# Minibinder substitutions against coenzyme PQQ synthesis protein D

The target was coenzyme PQQ synthesis protein D from a BD1-7 clade bacterium. Its site spanned several strands, their connecting loops and neighbouring helices. All structures and binding effects here were computed, not measured.

Target sequence: MLDLNTTVERNPSQLDCELDGEFVLMCTETGKYFKLDQVSALIWQLLETPQTGLAISSKMQESYDVTEAQCNQEVLRFLTQLADKQFINIT

Starting 90-residue minibinder: MKEIEELKIDEEKTKESLEIIRELRKAGFSKKDLKIVMQALVLYFLNGEGPSEAIKFLKSGKAIDLPDVEDISTEDLIEYLKEVAKEINQ

Predicted complex (target, then binder):
Amino acid sequence: MLDLNTTVERNPSQLDCELDGEFVLMCTETGKYFKLDQVSALIWQLLETPQTGLAISSKMQESYDVTEAQCNQEVLRFLTQLADKQFINIT
Amino acid sequence: MKEIEELKIDEEKTKESLEIIRELRKAGFSKKDLKIVMQALVLYFLNGEGPSEAIKFLKSGKAIDLPDVEDISTEDLIEYLKEVAKEINQ
Repeated sequence: MLDLNTTVERNPSQLDCELDGEFVLMCTETGKYFKLDQVSALIWQLLETPQTGLAISSKMQESYDVTEAQCNQEVLRFLTQLADKQFINIT
Repeated sequence: MKEIEELKIDEEKTKESLEIIRELRKAGFSKKDLKIVMQALVLYFLNGEGPSEAIKFLKSGKAIDLPDVEDISTEDLIEYLKEVAKEINQ
């Protein structure tokens, strides 16, 4: 179970690129492509290094006017999506 | 709110895209170069353009000397990029 104290890192097998200010991810297992919105792209950029969900949430709260509870919930939901699609690994 | 959205690409193009990336990885393309190829593939697929437009994009964004052809098949593009990978990795 992924929680805010879990450290995650990018799956090195997968590819990403920036195109016209947007990030696109490719799963090299399925060949499927995914596009990230602006908020998600910021989280993805933080994951250039391993991060806990808590560290990510703290950084996002600095950039956006959101409550801690909402930010924690959104970060966990997004990280769970990335893990389900094999874009991050739990370390 | 939609944080991560799967791009709607038909399955035949998805399979082609995956084969290109896998073959170039086997040929020794670095992750950096594979990301550049991925950008070209996204443009090719999202804009409905042919492989020639993907080659034009690669030439503009990377110092790889690619053929300037209007119609190149996926197989020919893969073979050409494999030859380029041999030069880069020497």

The binder's N-terminal loop ran along target Y33 to K35, pairing backbone to backbone, and reached the helix bearing target R77. Its first two helices covered the surface around target L15, M26 and Y33. Substitutions always refer to the binder, and each design was built on the running best, initially the starting sequence.

## E5->D/E6->V/I21->T

In the binder's loop, E5 paired with the backbone of target K35 and E6 lay against target K32 and F34. I21, in helix 1, rested on target L15 and M26. Given these substitutions, the binder was predicted to bind far worse, and no reliable pose emerged. Smaller, more polar threonine may have covered the hydrophobic patch poorly, though the loop changes could also have been responsible.

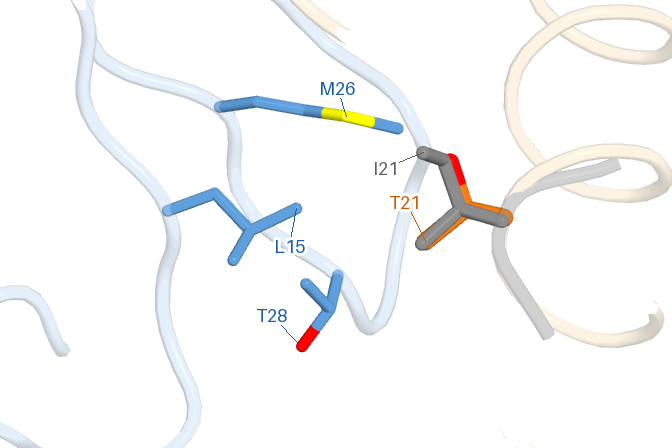
I21->T near target L15, M26 and T28, with the old side chain gray, the new one orange and target residues blue. The close-ups each come from a single predicted structure, whose polar contacts are dashed; the description keeps to bonds found in a majority of the models.

## L7->F/S17->E/K31->H

Binder L7 sat against target Y33 and K35, while S17 hydrogen-bonded to target Y33. K31, in helix 2, touched target L15 and bonded to the backbone of target P12. Predicted binding went down against the running best. The complex was too uncertain to read, but larger residues at both 7 and 17 may have crowded the target's tyrosine.

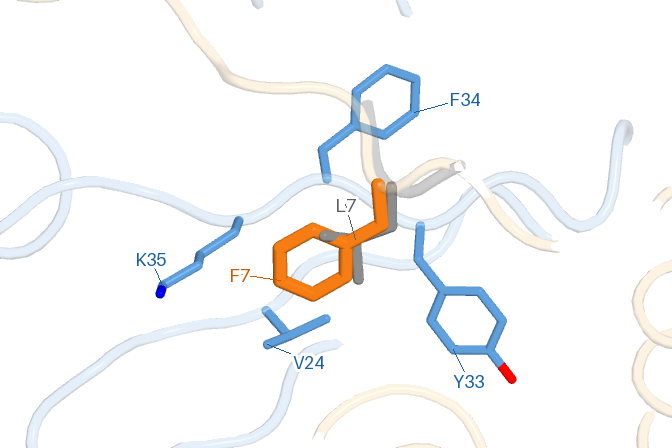
L7->F beside target V24, Y33, F34 and K35.

## T14->I/L18->W/R22->K

Along binder helix 1, T14 touched target G31, L18 covered target T28, T30 and G31, and R22 grazed target T28 and E29. Introducing the substitutions left predicted affinity about the same. W18 hydrogen-bonded to the backbone of target T28 and lay across target E29 to G31, while I14 and K22 made little or no contact. The target's loop apparently accommodated a large ring, without net benefit.

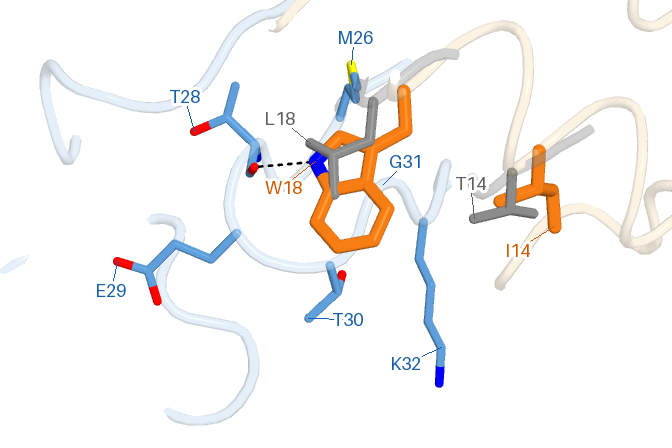
L18->W and T14->I near target M26 and T28 to K32.

## L7->I/Q39->K/A63->K

Binder L7 lay on the strand at target Y33, Q39 touched target C17 and bonded to the backbone of target E18, and A63 had no lasting contact. With these changes, the binder was expected to bind no differently. I7 kept the backbone pairing and also reached target V24 and F34, consistent with isoleucine's preference for strands. K39 reproduced glutamine's contacts, and K63 stayed clear of the target.

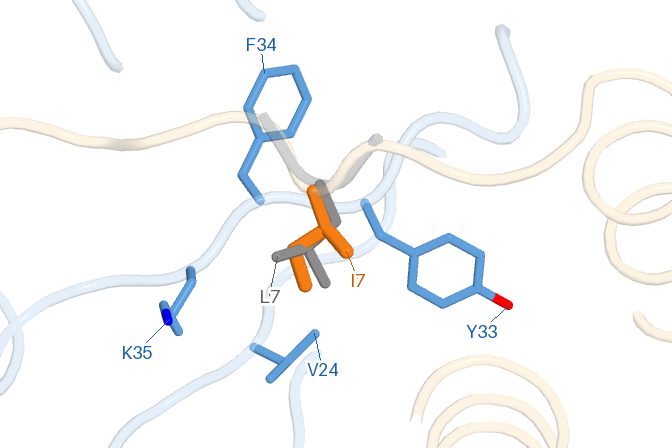
L7->I against target V24, Y33, F34 and K35.

## E5->F/I21->F/F45->E

Binder E5 paired with target K35, I21 covered target L15 and M26, and F45 in helix 2 made no persistent contact. Computed binding fell far below the running best, with no dependable pose. Phenylalanine may have fitted poorly in isoleucine's space, or the charge at 45 may have unsettled the binder itself.

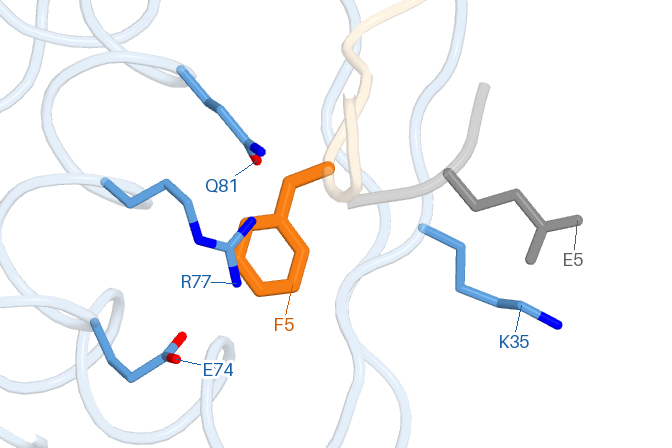
E5->F laid onto the earlier design's pose, with target K35, E74, R77 and Q81.

## L7->M/R25->M/L34->Y

Binder L7 contacted target Y33 and K35, R25 bonded to the backbone of target S13, and L34 leaned on target L15. The substitutions lowered predicted affinity sharply and left the placement unresolved. Methionine could not replace arginine's side-chain hydrogen bond, and tyrosine may have been too bulky beside target L15.

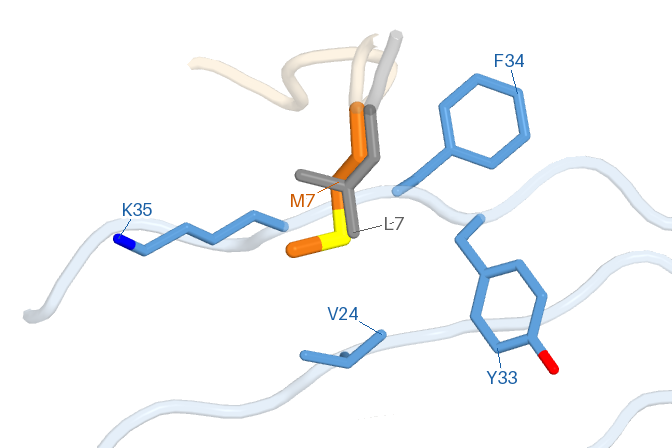
L7->M beside target V24, Y33, F34 and K35.

## E3->D/L18->I/M38->D

Binder E3 formed a salt bridge with target R77, and L18 covered the loop at target T28. M38, in helix 2, nestled among target L15 to C17, V24 to M26 and Y33. So altered, the binder was predicted to bind worse, and its pose was uncertain. Burying aspartate in that largely hydrophobic hollow was a plausible cost, since a charge there would lose its contact with water.

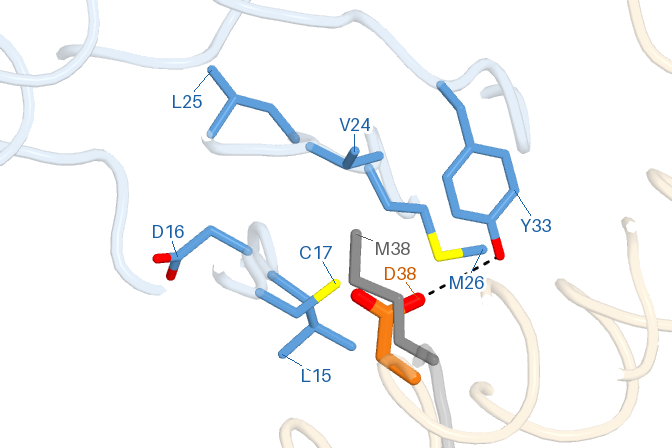
M38->D among target L15 to C17, V24 to M26 and Y33.

## L7->Q/L18->I/M38->I

Binder L7 lay on target Y33, L18 on the loop at target T28, and M38 in the hollow by target M26. Predicted binding dropped steeply, and no trustworthy complex formed. Glutamine made position 7 polar, while isoleucine branches close to the backbone and may have suited the helical positions poorly. Their effects could not be separated.

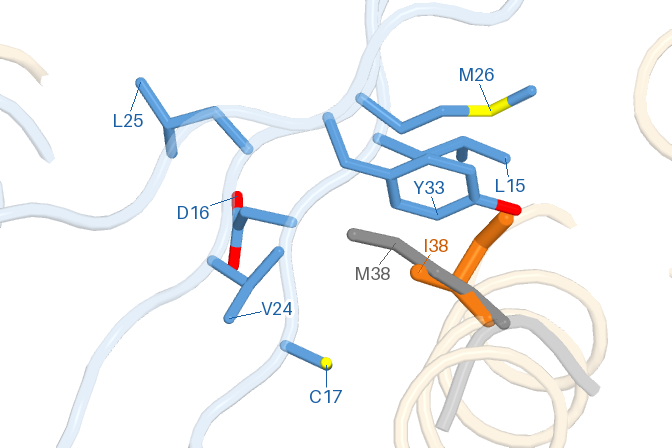
M38->I with target L15 to C17, V24 to M26 and Y33.

## K2->N/Q39->A/F45->Y

Binder K2 only brushed target D37, Q39 contacted target C17 and E18, and F45 had no stable partner. Introducing the changes kept modelled affinity roughly level. N2 remained marginal and Y45 made no steady contact. A39 still touched target C17 but lost the hydrogen bond to target E18, suggesting that this bond was dispensable.

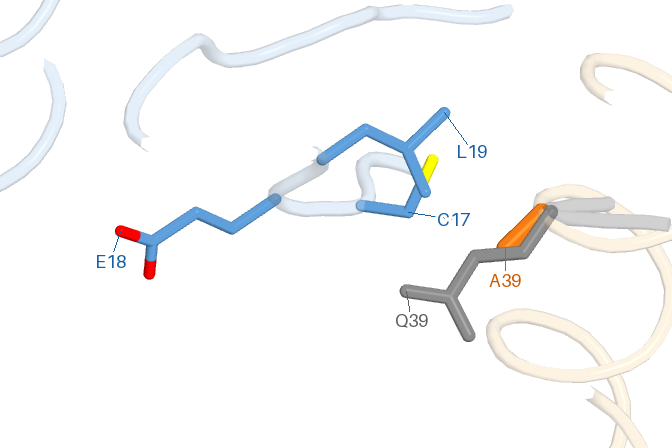
Q39->A next to target C17, E18 and L19.

## T14->D/K31->N/L77->F

Binder T14 touched target G31, K31 engaged target P12 and L15, and L77 in helix 4 had no regular target contact. With the substitutions, the binder was expected to bind worse. D14 retained its contact and F77 gained none. N31 kept the backbone hydrogen bond but no longer rested on target L15, so lysine's long aliphatic stem may have mattered.

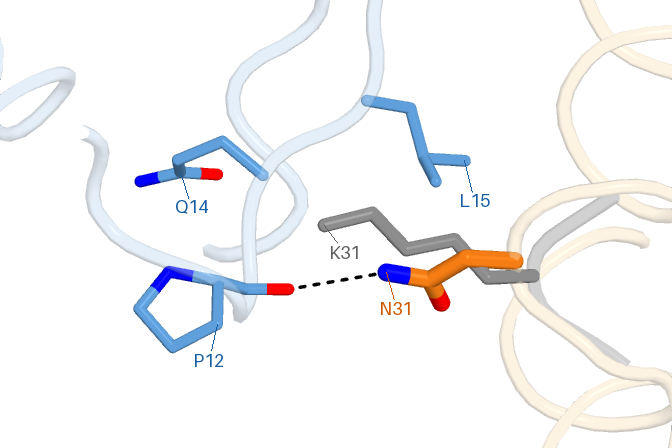
K31->N near target P12, Q14 and L15.

## S17->W/K35->R/M38->F

Binder S17 bonded to target Y33, K35 formed a salt bridge with target D16 near target R10, and M38 occupied the hollow. Computed binding was down relative to the running best, without a credible pose. Arginine preserved the charge, which made crowding by the new rings around target Y33 a reasonable but unproven explanation.

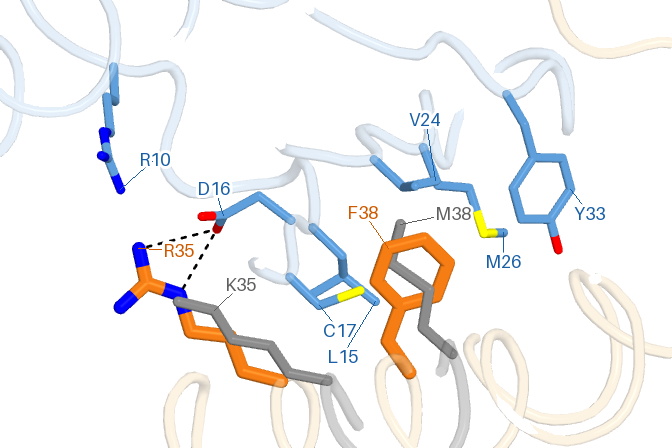
M38->F and K35->R with target R10, L15 to C17, V24, M26 and Y33.

## S17->F/R25->V/K35->Y

Binder S17, R25 and K35 made polar contacts with target Y33, S13 and D16, respectively. Replacing them greatly lowered predicted affinity, and the binder could not be placed with confidence. Losing side-chain hydrogen bonds and a salt bridge together probably outweighed any added hydrophobic surface.

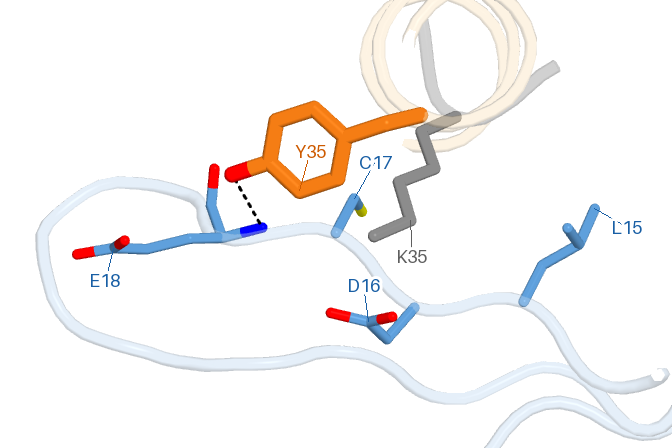
K35->Y beside target L15, D16, C17 and E18.

## L7->A/I21->L/R25->A

Binder L7 covered target Y33, I21 met target L15 and M26, and R25 reached the backbone of target S13. Given these changes, the binder was predicted to bind worse. No reliable pose was available, but the alanines presumably removed packing and a hydrogen bond, obscuring whether leucine was acceptable at 21.

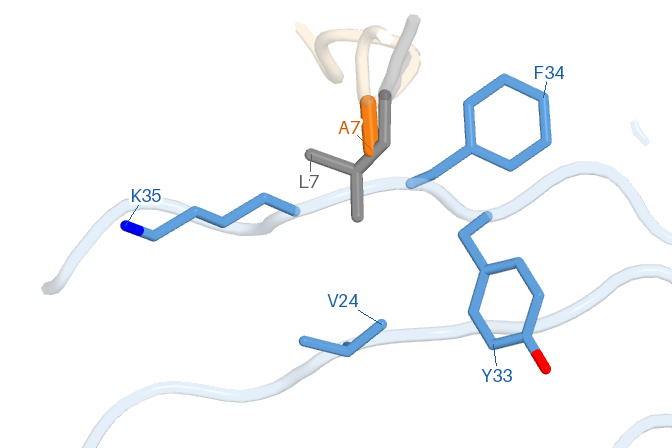
L7->A near target V24, Y33, F34 and K35.

## K31->A/L41->Y/V42->W

In binder helix 2, K31 contacted target P12 and L15, L41 skimmed target Y33, and V42 sat against target L19 and Y33. Predicted binding fell far short of the running best, with an unresolved pose. Adjacent large rings may have held the helix off the target, while alanine lacked lysine's reach.

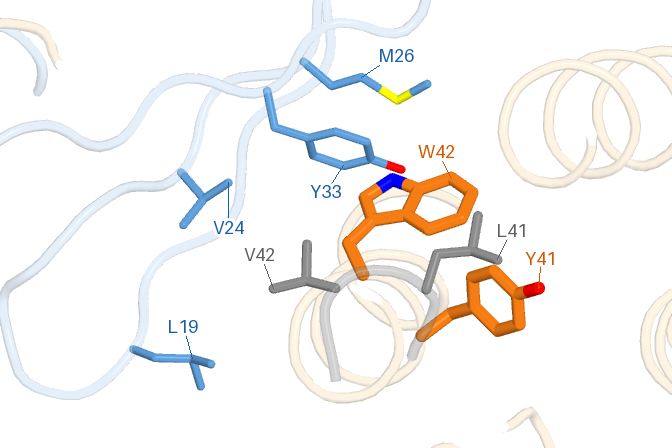
V42->W and L41->Y with target L19, V24, M26 and Y33.

## L7->D/L18->F/K35->F

Binder L7 lay against target Y33, L18 covered the loop at target T28, and K35 paired with target D16. Introducing the substitutions cut modelled affinity heavily and gave no dependable complex. Since tryptophan had been tolerated at 18, a charge at 7 and the missing salt bridge seemed likelier causes than the ring there.

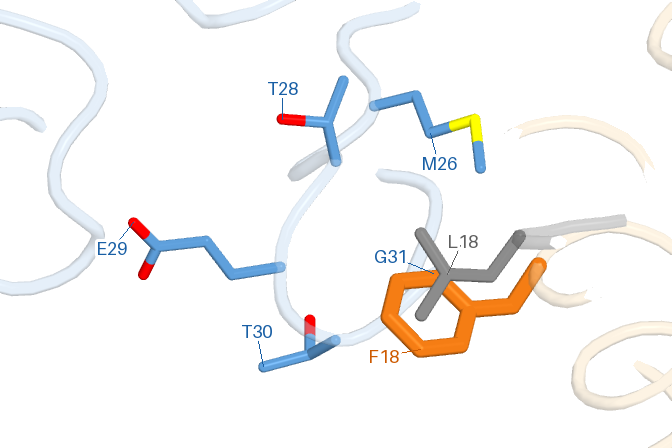
L18->F over target M26 and T28 to G31.

## K2->F/I4->M/Q39->K

Binder K2 hardly reached target D37, I4 lay among target F34, L36, Q81 and K85, and Q39 contacted target C17 and E18. With these substitutions, the binder was predicted to bind better, and this design became the running best.

F2 settled among target V39, I43, M60, E74, V75 and F78, a mostly hydrophobic pocket between helices that lysine had left unused. M4 contacted target F34, L82, K85 and F87, and K39 touched target C17 and L19. Because Q39->K had appeared in a neutral design, the gain probably came from the loop. Burial of F2 was the most persuasive explanation, although it was never separated from M4.

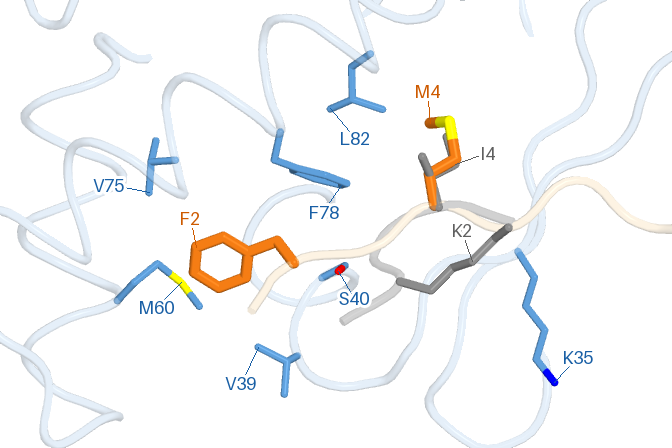
I4->M and K2->F with target K35, V39, S40, M60, V75, F78 and L82.

## S17->D/M38->E/L41->Q

On the new running best, binder S17 bonded to target Y33, M38 filled the hollow, and L41 grazed target Y33. Computed binding went down by a large margin. D17 preserved serine's contacts, but E38 touched only target L15 and M26, and binder Q41 and F45 both lost touch with target Y33. As with aspartate earlier, a charge at 38 appeared ill suited to its hydrophobic surroundings.

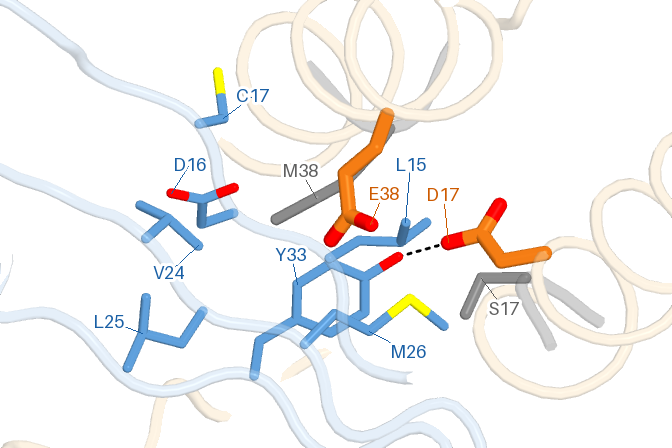
M38->E and S17->D with target L15 to C17, V24 to M26 and Y33.

## I9->F/M38->L/Y44->F

Binder I9, in the loop, rested on target Y33, M38 occupied the hollow, and Y44 made no lasting contact. Introducing the substitutions raised predicted affinity, making this the running best.

F9 stayed on target Y33, and F44 remained off the target. L38 contacted target L15 to C17, M26 and Y33 but not V24 or L25, while binder L7 gained target V24 and binder T14 shifted onto target Y33. Leucine is hydrophobic, favors helices and is less flexible than methionine, which may have helped, as may aromatic packing by F9. Neither was tested alone.

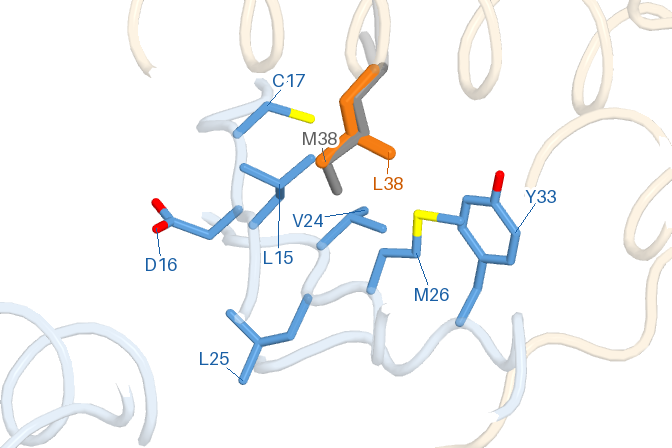
M38->L among target L15 to C17, V24 to M26 and Y33.

## A27->I/A54->I/V69->A

Binder A27 in helix 1, A54 in helix 3 and V69 in a loop all lacked steady target contacts. Given these changes, the binder was expected to bind worse. The new residues also stayed off the target, but binder R22 and K39 lost hydrogen bonds to the backbones of target T28 and E18. Altered internal packing may have shifted the helices, though the contacts did not establish a cause.

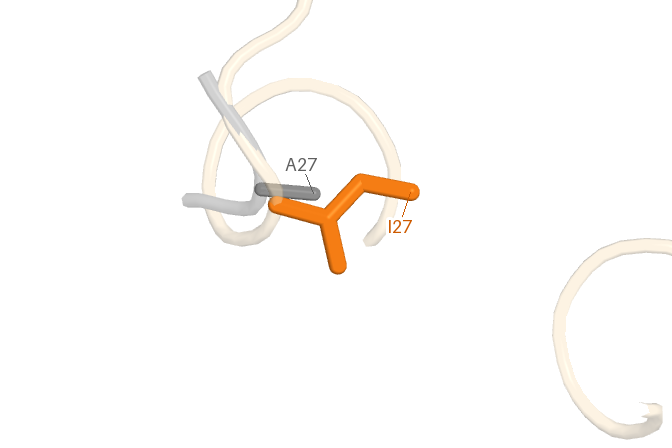
A27->I, with no target residue close enough to be drawn.

## The overall best design

The best design carried K2->F/I4->M/Q39->K and I9->F/M38->L/Y44->F. It had a confidently modelled interface and was predicted to bind far better than the start.

Final sequence: MFEMEELKFDEEKTKESLEIIRELRKAGFSKKDLKIVLKALVLFFLNGEGPSEAIKFLKSGKAIDLPDVEDISTEDLIEYLKEVAKEINQ

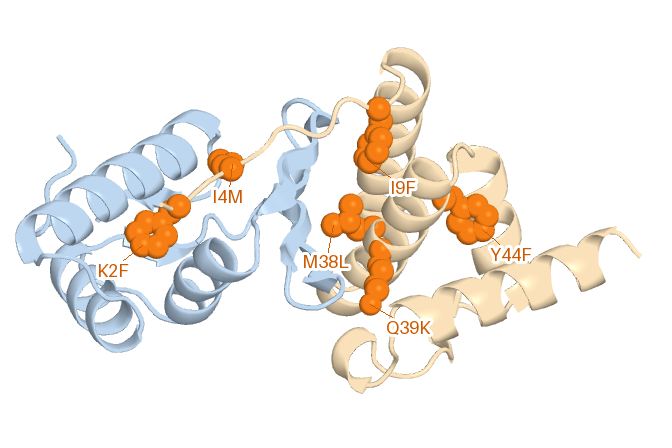
The whole final complex, with the target pale blue, the binder pale orange and side chains that differ from the start as orange spheres.

## What this target wants from a binder

The predictions favored an extended binder loop paired with the backbone of target Y33 and K35. Its best form placed phenylalanine at 2 between the target's helices, methionine at 4 against target F34 and F87, leucine or isoleucine at 7, and phenylalanine at 9 on target Y33. Binder E3 supplied a salt bridge to target R77.

On the binder's helices, they favored moderately sized hydrophobic residues at I21, L34, L38 and V42, covering target L15, V24, M26 and Y33. Around these, small S17 bonded to target Y33, long R25 and K31 reached the target backbone, and K35 paired with target D16. Positions 18 and 39 allowed some variety.

The predictions argued against acidic residues at binder 38, large rings at 17, 21, 38 or 42, and loss of the long basic side chains. They also cautioned against treating positions outside the interface as free to change. Every design combined substitutions, so these single-position preferences remained inferences.